# Fitting a nanobody to the helical face of a transcriptional regulator

The target is a transcriptional regulator, and its binding site poses a problem of mixed chemistry. Aromatic and aliphatic side chains sit among glutamates, arginines and lysines on a largely helical surface, so a binder has to deal with oily patches and charged groups side by side. All structures and outcomes here are computed rather than measured, and real binding may differ.

Target sequence: MELDKFKTMMNVRERMTYFLRFQRMAGSENQVTIDEEAWELVLPDQWNLSGEHEKAIREGLEIFAHDINKIENKRARKYFIIHYCYMRKKTVSECVEMAGTSSTSYHRYKQIAVLNFARIHQNGELEAYK

Starting nanobody: EVQLVESGGGLVQAGGSLRLFCAASGFTFSNYSMAWLRQAPGKRREWVAYIYTDGRTLYADSVRDRFTISRDNAKNTVSLQMNSLKPEDTAIYFCAATQWRLRTALGHDFFYDHWGQGTQVTVSS

The predicted pose of the binder on its target:
């Protein structure tokens, strides 16, 4: 079976909307943050969640941080984090500028990261096949 | 315009059966996992059954072996066959769509992207 890269990348894009949703629900004391030198997601030292959703929010954010940090190529991981993990919305042009690279290089490494994430995340459930 | 439209609800005696249907439009149905949730009077909405994009299924313990969820990607429909119905199954049943299976989140409204308006199921003794 041949991987459908376009559908796989669309599935990853949709999944990352859940990261942002969970961050919003978690509140300011429970944010996953970004180490902008290592380009890794950093879990809070302790979770200070209350309410009926706390277990789901904690589990979801831990899954995202663990799986994104497993993207092996640091440049690819950086571009993935720039594109998907900041709470403030950015245009693609702003993301390219923040990455400090050409648009072509940005999109190439982002694609590498997206496909790598799709393989890692939840036993490859986001991978689509032709 | 995204729509999920439930049908098939009604009044049934205990021990009876009903089949619910949900027709979907306005989004790429094959990319979404589908769920049925229910809300009894005075209670929180609870997850009942879930069907993954590839047809794998999950059920709440309270309905296992009595309910069967299925989907038809060609017709953009999901259904719930409910057998051996009990008075405690009385609820409004909602069809919902999400792009992620996370067991701890299946019962929570914030997890679902699209919702139907619900259909009433009433099981009398």
């Amino acid at each position: 079976m041949e991987l459908d890269k376009f559908k796989t990348m669309m599935n990853v894009r949709e999944r990352m909307t859940y990261f942002l949703r969970f961050q919003r629900m978690a509140g300011s004391e429970n944010q996953v943050t970004i180490d902008e030198e290592a380009w890794e997601l950093v879990l809070p030292d302790q979770w200070n969640l209350s309410g009926e959703h706390e277990k789901a929010i904690r589990e979801g954010l831990e899954i995202f941080a663990h799986d994104i940090n497993k993207i092996e190529n640091k440049r690819a991981r950086k571009y993935f984090i720039i594109h998907y993990c900041y709470m403030r919305k950015k245009t693609v042009s702003e993301c390219v500028e923040m990455a400090g690279t050409s648009s072509t290089s940005y999109h190439r490494y982002k694609q590498i990261a997206v496909l790598n994430f799709a393989r890692i995340h939840q036993n490859g459930e986001l991978e689509a096949y032709k | 315009e995204v729509q999920l439209v439930e049908s098939g609800g009604g009044l049934v005696q205990a021990g009876g059966s009903l089949r619910l249907f949900c027709a979907a439009s306005g989004f790429t149905f094959s990319n979404y996992s589908m769920a049925w949730l229910r809300q009894a009077p005075g209670k929180r909405r609870e997850w009942v059954a879930y069907i993954y994009t590839d047809g794998r299924t999950l059920y709440a313990d309270s309905v296992r072996d009595r309910f069967t969820i299925s989907r038809d990607n060609a017709k953009n429909t999901v259904s719930l066959q409910m057998n051996s119905l009990k008075p405690e199954d009385t609820a409004i049943y909602f069809c919902a769509a999400t792009q992620w299976r996370l067991r701890t989140a299946l019962g929570h409204d914030f997890f679902y992207d699209h919702w139907g308006q619900g259909t009433q199921v009433t099981v009398s003794s």

The nanobody meets the site mainly through CDR3, its third binding loop. Residues are numbered sequentially along each chain, without an antibody scheme. Mutations always belong to the binder, and each variant is built on the best design so far, which changes only when a variant beats it.

1. L102D replaces a CDR3 leucine that rests against target F22 and E59. Does it make the nanobody a less effective binder? Prediction: yes, less effective. The variant has no reliable modelled position on the target. Aspartate probably suits neither neighbor, offering little nonpolar surface to F22 and a like charge to E59.

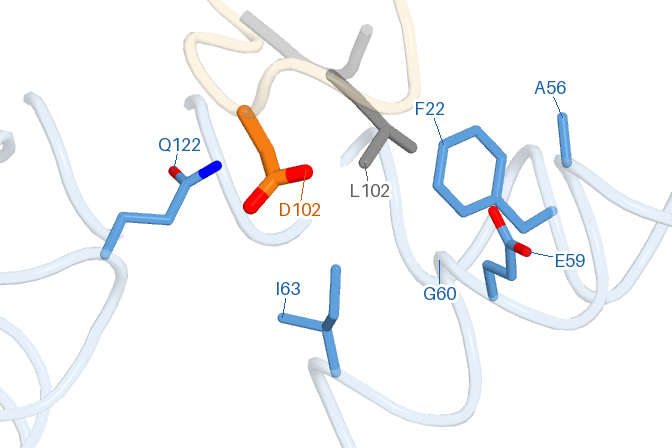
L102D, with the old side chain in gray, the new one in orange and target residues including F22 and E59 in blue. Throughout, dashed lines are the polar contacts of just the one model drawn; only those that persist from model to model count as bonds in the text.

2. Q99D/R101Y/T104R changes three CDR3 residues. Binder Q99 lies against target E14 and Y18, R101 grazes target Q122 and E125, and T104 meets target K55, A56 and E59. Which binds more strongly, this variant or the start? Prediction: neither, they look equivalent. R104 forms a salt bridge with target E59 and D99 a hydrogen bond to target Y18, but they approach like charges, target K55 and E14 respectively. Gains and costs may cancel.

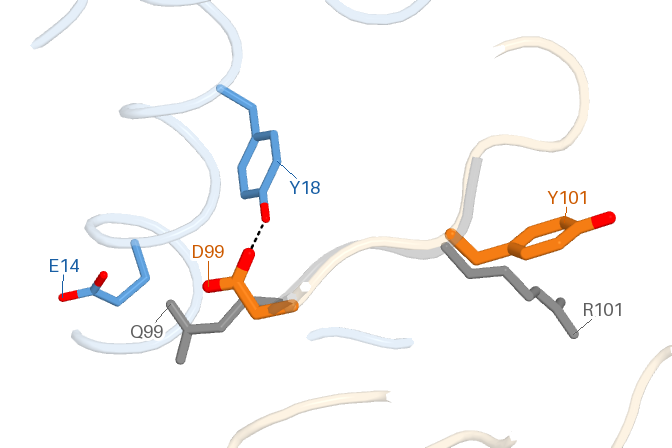
Q99D and R101Y, shown with target E14 and Y18.

3. R101Q/F110V/F111L alters the lightly engaged R101 and removes two CDR3 rings: F110, which touches target F22, M25, H53 and I57, and F111, which leans on target Y18. Is this better, worse or a tie? Prediction: worse. No dependable complex emerges. Lost aromatic packing is a plausible cause, though the three mutations cannot be separated here.

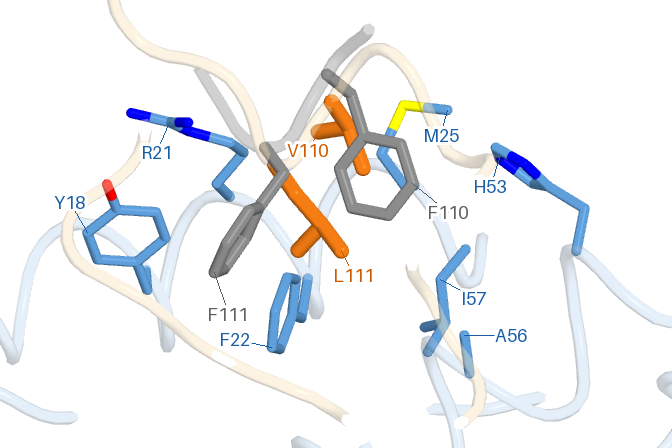
F110V and F111L beside target Y18, R21, F22, M25 and H53.

4. L102I swaps the leucine against target F22 and E59 for its isomer. Is complex formation favored or disfavored? Prediction: strongly disfavored. The binder's placement becomes uncertain, leaving no contacts to explain so large an effect. Since size and hydrophobicity hardly change, the exact shape of the side chain may matter.

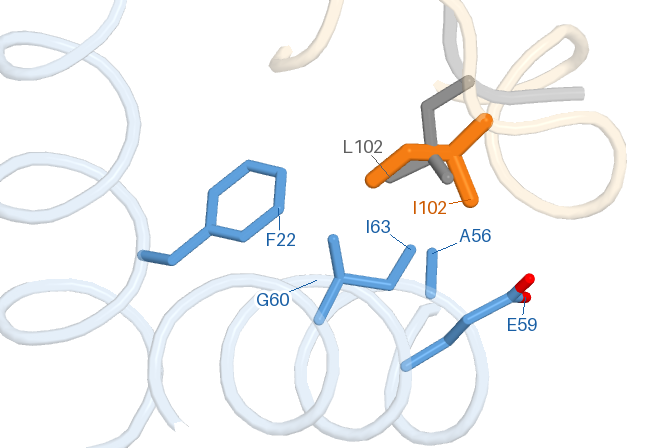
L102I among target F22, A56, E59, G60 and I63.

5. T98F puts a ring near the start of CDR3, where threonine hydrogen-bonds to target Y18. Does binding suffer? Prediction: yes, severely. The variant finds no convincing fit. Phenylalanine cannot make that hydrogen bond and, perhaps more importantly, may be too bulky for the space.

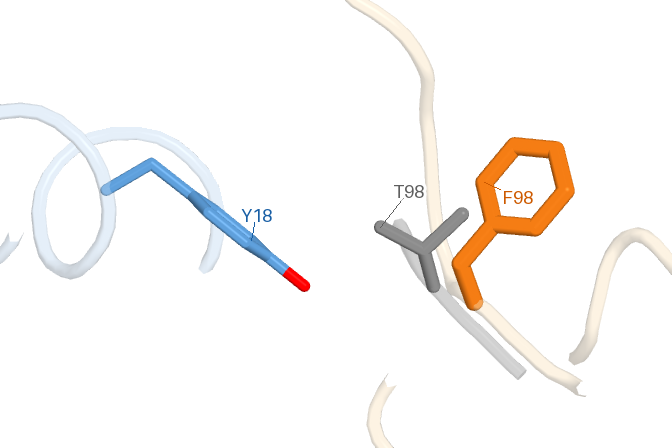
T98F next to target Y18.

6. R101T shortens the CDR3 arginine that only brushes target Q122 and E125. Which binds more strongly, the variant or the start? Prediction: the variant appears stronger, and it becomes the best design so far. T101 touches the same residues just as lightly, while binder Q99 loses its contact with target E14. These contacts do not explain the gain.

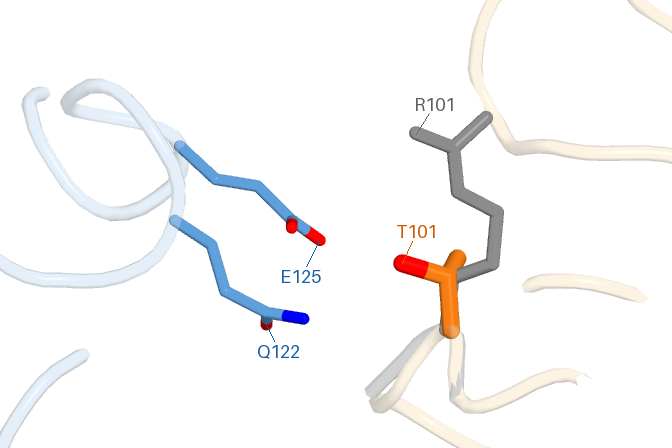
R101T near target Q122 and E125.

7. W100F shrinks a CDR3 tryptophan that nestles among target R15, Y18, F22, I63 and F64 and hydrogen-bonds to target Q122. Better, worse or a tie? Prediction: worse. F100 keeps most of the packing but loses I63 and the hydrogen bond. Those losses probably outweigh a new backbone hydrogen bond from binder T101 to target Q122.

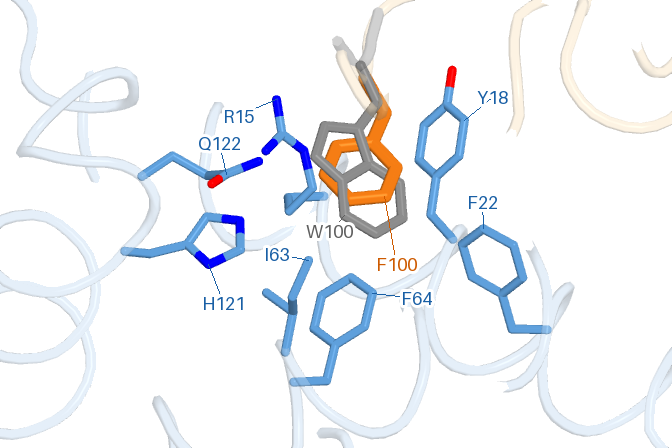
W100F among target R15, Y18, F22, I63, F64 and Q122.

8. F110V, now on its own, removes the ring that covers target F22, M25, H53 and I57. Does this favor or disfavor the complex? Prediction: it is heavily disfavored. There is no trustworthy bound arrangement to inspect, but valine is probably too short to span a patch that runs from F22 to H53.

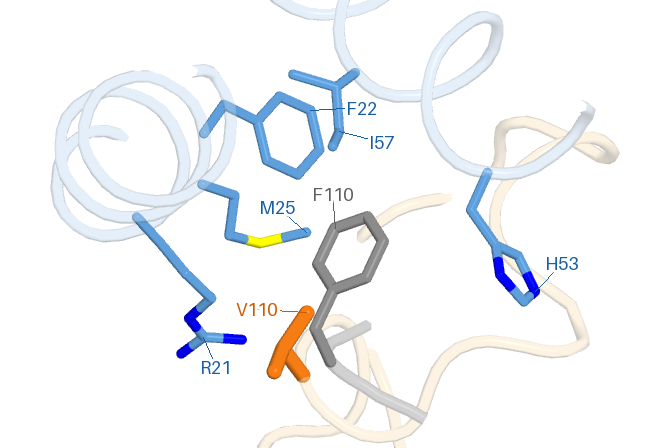
F110V facing target R21, F22, M25, H53 and I57.

9. W100F/L102V/T104K combines the smaller ring beside target Y18 with changes to L102, against target F22 and E59, and T104, hydrogen-bonded to that same glutamate. Is the binder less effective? Prediction: no, about equally effective, so the R101T design stays. K104 makes a salt bridge with target E59, V102 adds target G60, and F100 retains target I63, although binder T98 loses its bond to Y18. The companion mutations appear to offset the cost of W100F, but their shares are unknown.

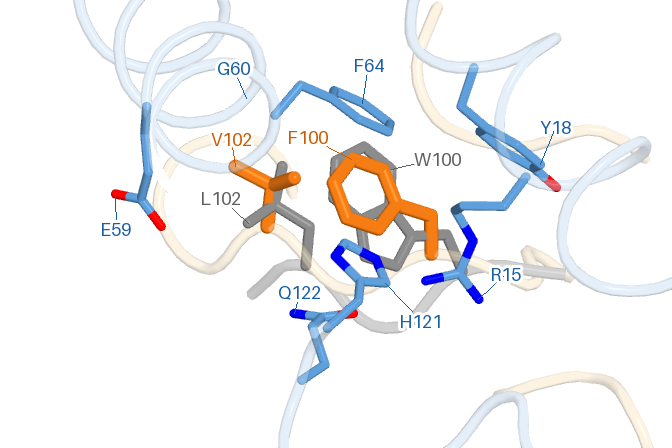
W100F and L102V with target R15, Y18, E59, G60 and F64.

10. Y52K replaces a tyrosine in CDR2, the second binding loop, that has no consistent contact with the target. Which binds more strongly, this variant or the best design so far? Prediction: the variant, so Y52K is carried forward with R101T. K52 forms a salt bridge with target E125, which suggests a benefit from pairing charges at the rim of the site.

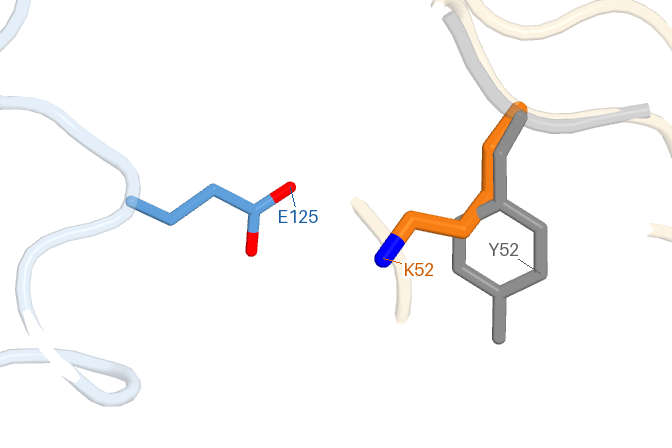
Y52K alongside target E125.

11. T98V/W100F/T101F changes the threonine bonded to target Y18, the tryptophan among the target's aromatic rings, and the threonine skimming target Q122. Is it better, worse or a tie? Prediction: better, and all three mutations are kept. V98 lies against Y18, trading a hydrogen bond for nonpolar contact at a similar size. F100 holds most of the tryptophan's neighbors, and the F101 backbone bonds to Q122. Elsewhere, N31 in the binder's CDR1 gains a hydrogen bond to target K7, while L102 lets go of target E59 and F111 of target Y18. The loop may settle better as a whole, and no single mutation can take the credit.

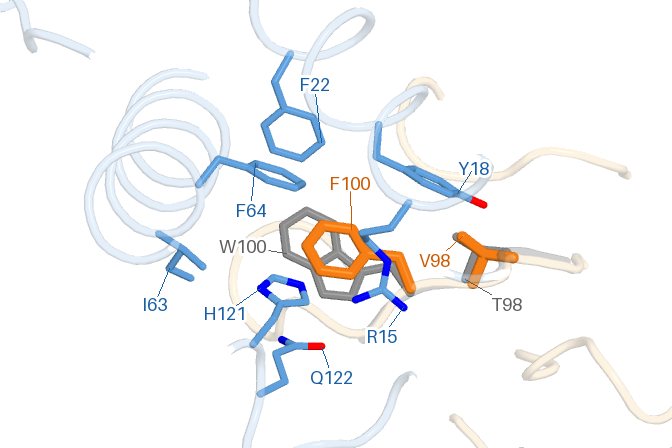
W100F and T98V with target R15, Y18, F22, F64 and Q122.

12. R56K exchanges one positive residue for another at a CDR2 position with no lasting target contact. Is complex formation favored or disfavored? Prediction: neither, and the arginine stays. K56 also fails to engage the target steadily, which probably explains why the swap matters so little.

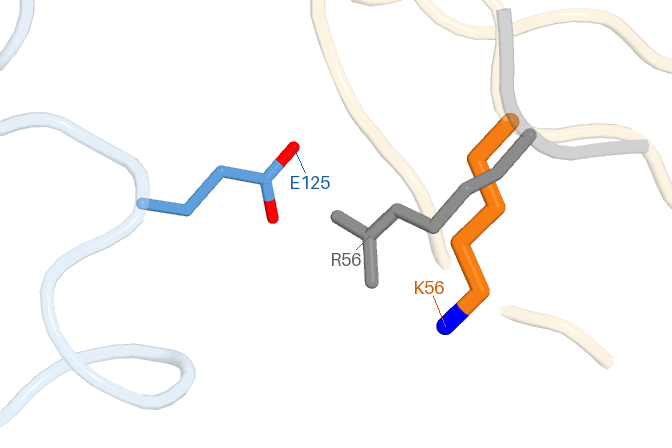
R56K, shown with target E125.

13. F100Q/F101Q/L102G replaces three consecutive hydrophobic residues. Binder F100 contacts target R15, Y18, F22, F64 and Q122, the F101 backbone bonds to target Q122, and L102 touches target F22. Does the nanobody bind less effectively? Prediction: yes, far less. Its position on the target is no longer well defined. Glutamines are probably poor substitutes for the rings, and glycine both removes a side chain and may loosen the loop.

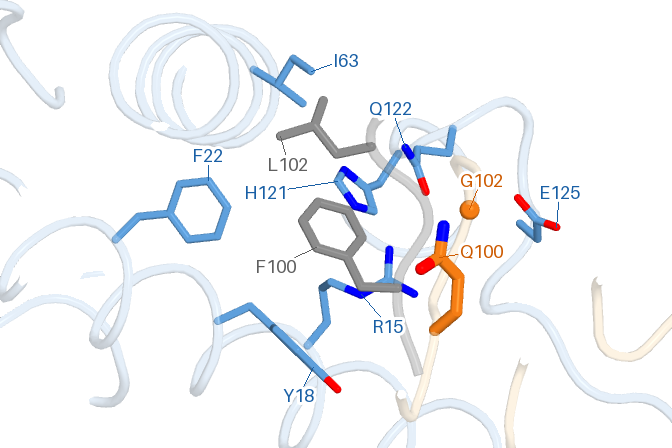
F100Q and L102G laid onto the earlier design's pose, near target R15, Y18, F22 and Q122.

14. F100R changes only the ring seated among target R15, Y18, F22, F64 and Q122. Which is the stronger binder? Prediction: the best design so far, by a wide margin. The variant yields no credible docking. Arginine would bring a positive charge into a largely nonpolar pocket beside target R15, which is likely to be costly.

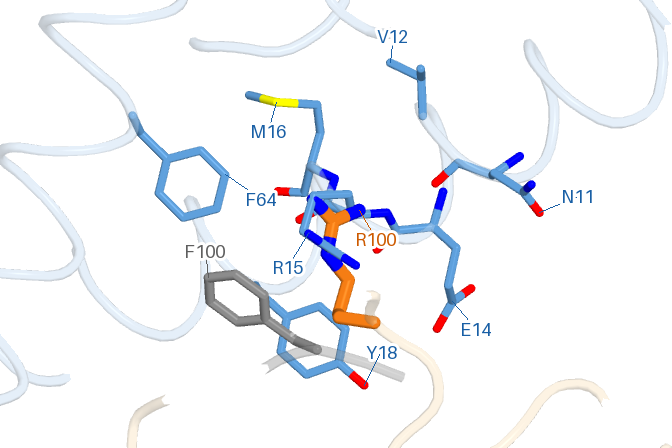
F100R laid onto the earlier design's pose, near target E14, R15, Y18 and F64.

15. V98T/F100Y/F110Y introduces a hydroxyl at three places: V98 against target Y18, F100 in the aromatic pocket, and F110 against target R21, F22, M25 and H53. Better, worse or a tie? Prediction: much worse. T98 regains its hydrogen bond and both tyrosines keep most of the packing, but binder H108 loses its hydrogen bond to target H53. A hydroxyl at position 110 might disturb that corner, though these modest changes hardly account for the size of the drop.

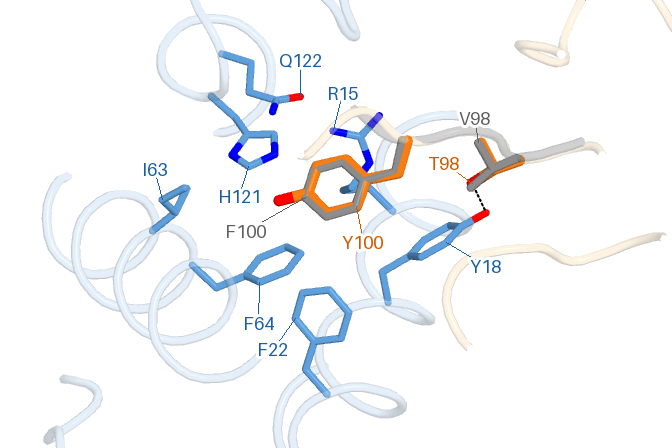
F100Y and V98T among target R15, Y18, F22, F64 and Q122.

16. F100Y, taken alone, adds a hydroxyl to the ring that touches target R15, Y18, F22, F64 and Q122. Does it favor or disfavor the complex? Prediction: neither, so F100 stays. Y100 keeps all those neighbors except Q122. The pocket seems to accept either ring, which points to V98T, F110Y or the combination as the source of the previous loss.

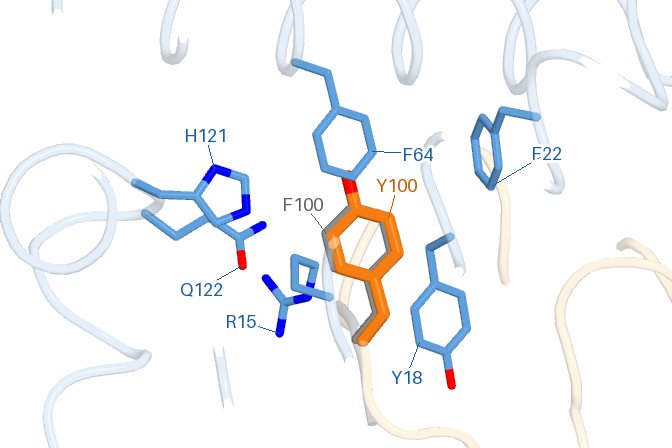
F100Y surrounded by target R15, Y18, F22, F64, H121 and Q122.

17. Q99L/F101V/F110Y alters three residues involved in backbone hydrogen bonds: Q99 with target R15 and Y18, F101 with target Q122, and F110 with target R21. Does binding become less effective? Prediction: yes, by a large amount. The modelled complex is too uncertain to read. F110Y is shared with variant 15 and so falls under suspicion, but neither variant isolates it.

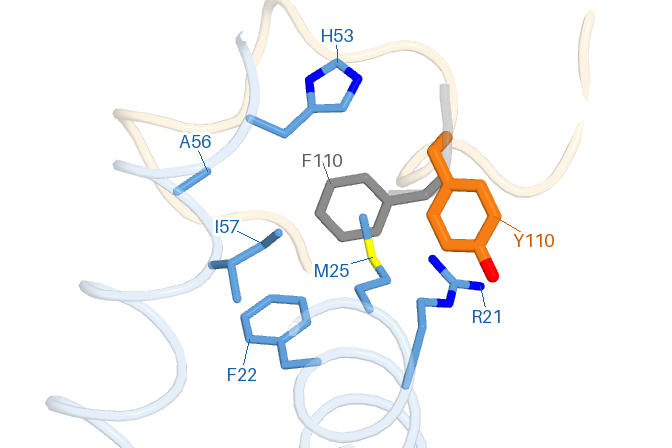
F110Y beside target R21, F22, M25 and H53.

18. F101S puts a small polar side chain on the residue whose backbone bonds to target Q122. Which binds more strongly, the variant or the best design so far? Prediction: the best design so far. S101 keeps the same bond, so the contacts leave the loss unexplained. The ring may help to hold the loop in shape.

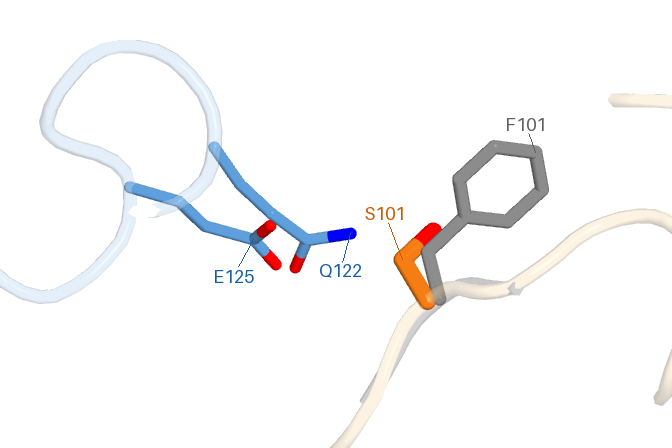
F101S near target Q122 and E125.

The best design overall is variant 11, which differs from the start by Y52K/T98V/W100F/R101F. It is predicted to bind far better than the start, with a confidently modelled interface.

Final nanobody: EVQLVESGGGLVQAGGSLRLFCAASGFTFSNYSMAWLRQAPGKRREWVAYIKTDGRTLYADSVRDRFTISRDNAKNTVSLQMNSLKPEDTAIYFCAAVQFFLRTALGHDFFYDHWGQGTQVTVSS

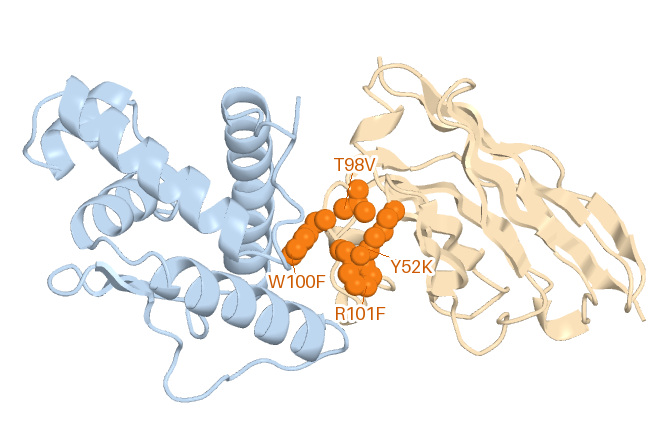
The whole final complex, with the target in pale blue, the binder in pale orange and the side chains that differ from the start as orange spheres.

What does this target want from a binder? The predictions favor a CDR3 that covers target Y18, F22 and their neighbors with well-fitted nonpolar side chains. Binder position 100 does best with an aromatic ring: tryptophan beats phenylalanine in an earlier design, while phenylalanine and tyrosine are equivalent in the final one. Position 110 favors phenylalanine, against target F22, M25 and H53. Leucine is the safest choice at 102, with valine tolerated in one combination. Position 98 suits a compact residue such as valine or threonine, and at 101 phenylalanine outperforms serine despite engaging the target mainly through its backbone.

Polar contacts surround this core in the final model. Binder D113 pairs with target R21, and framework R44 with target E52, while binder H108 bonds to target H53, though none of these is tested by mutation. Binder T104 bonds to target E59. Lysine is favored over tyrosine at binder position 52, although its salt bridge with target E125 is not among the final model's contacts.

The predictions argue against arginine at 100, aspartate or isoleucine at 102, a bulky ring at 98 and valine at 110, and they suggest caution with tyrosine at 110. On this surface, even a conservative swap can carry a large predicted cost.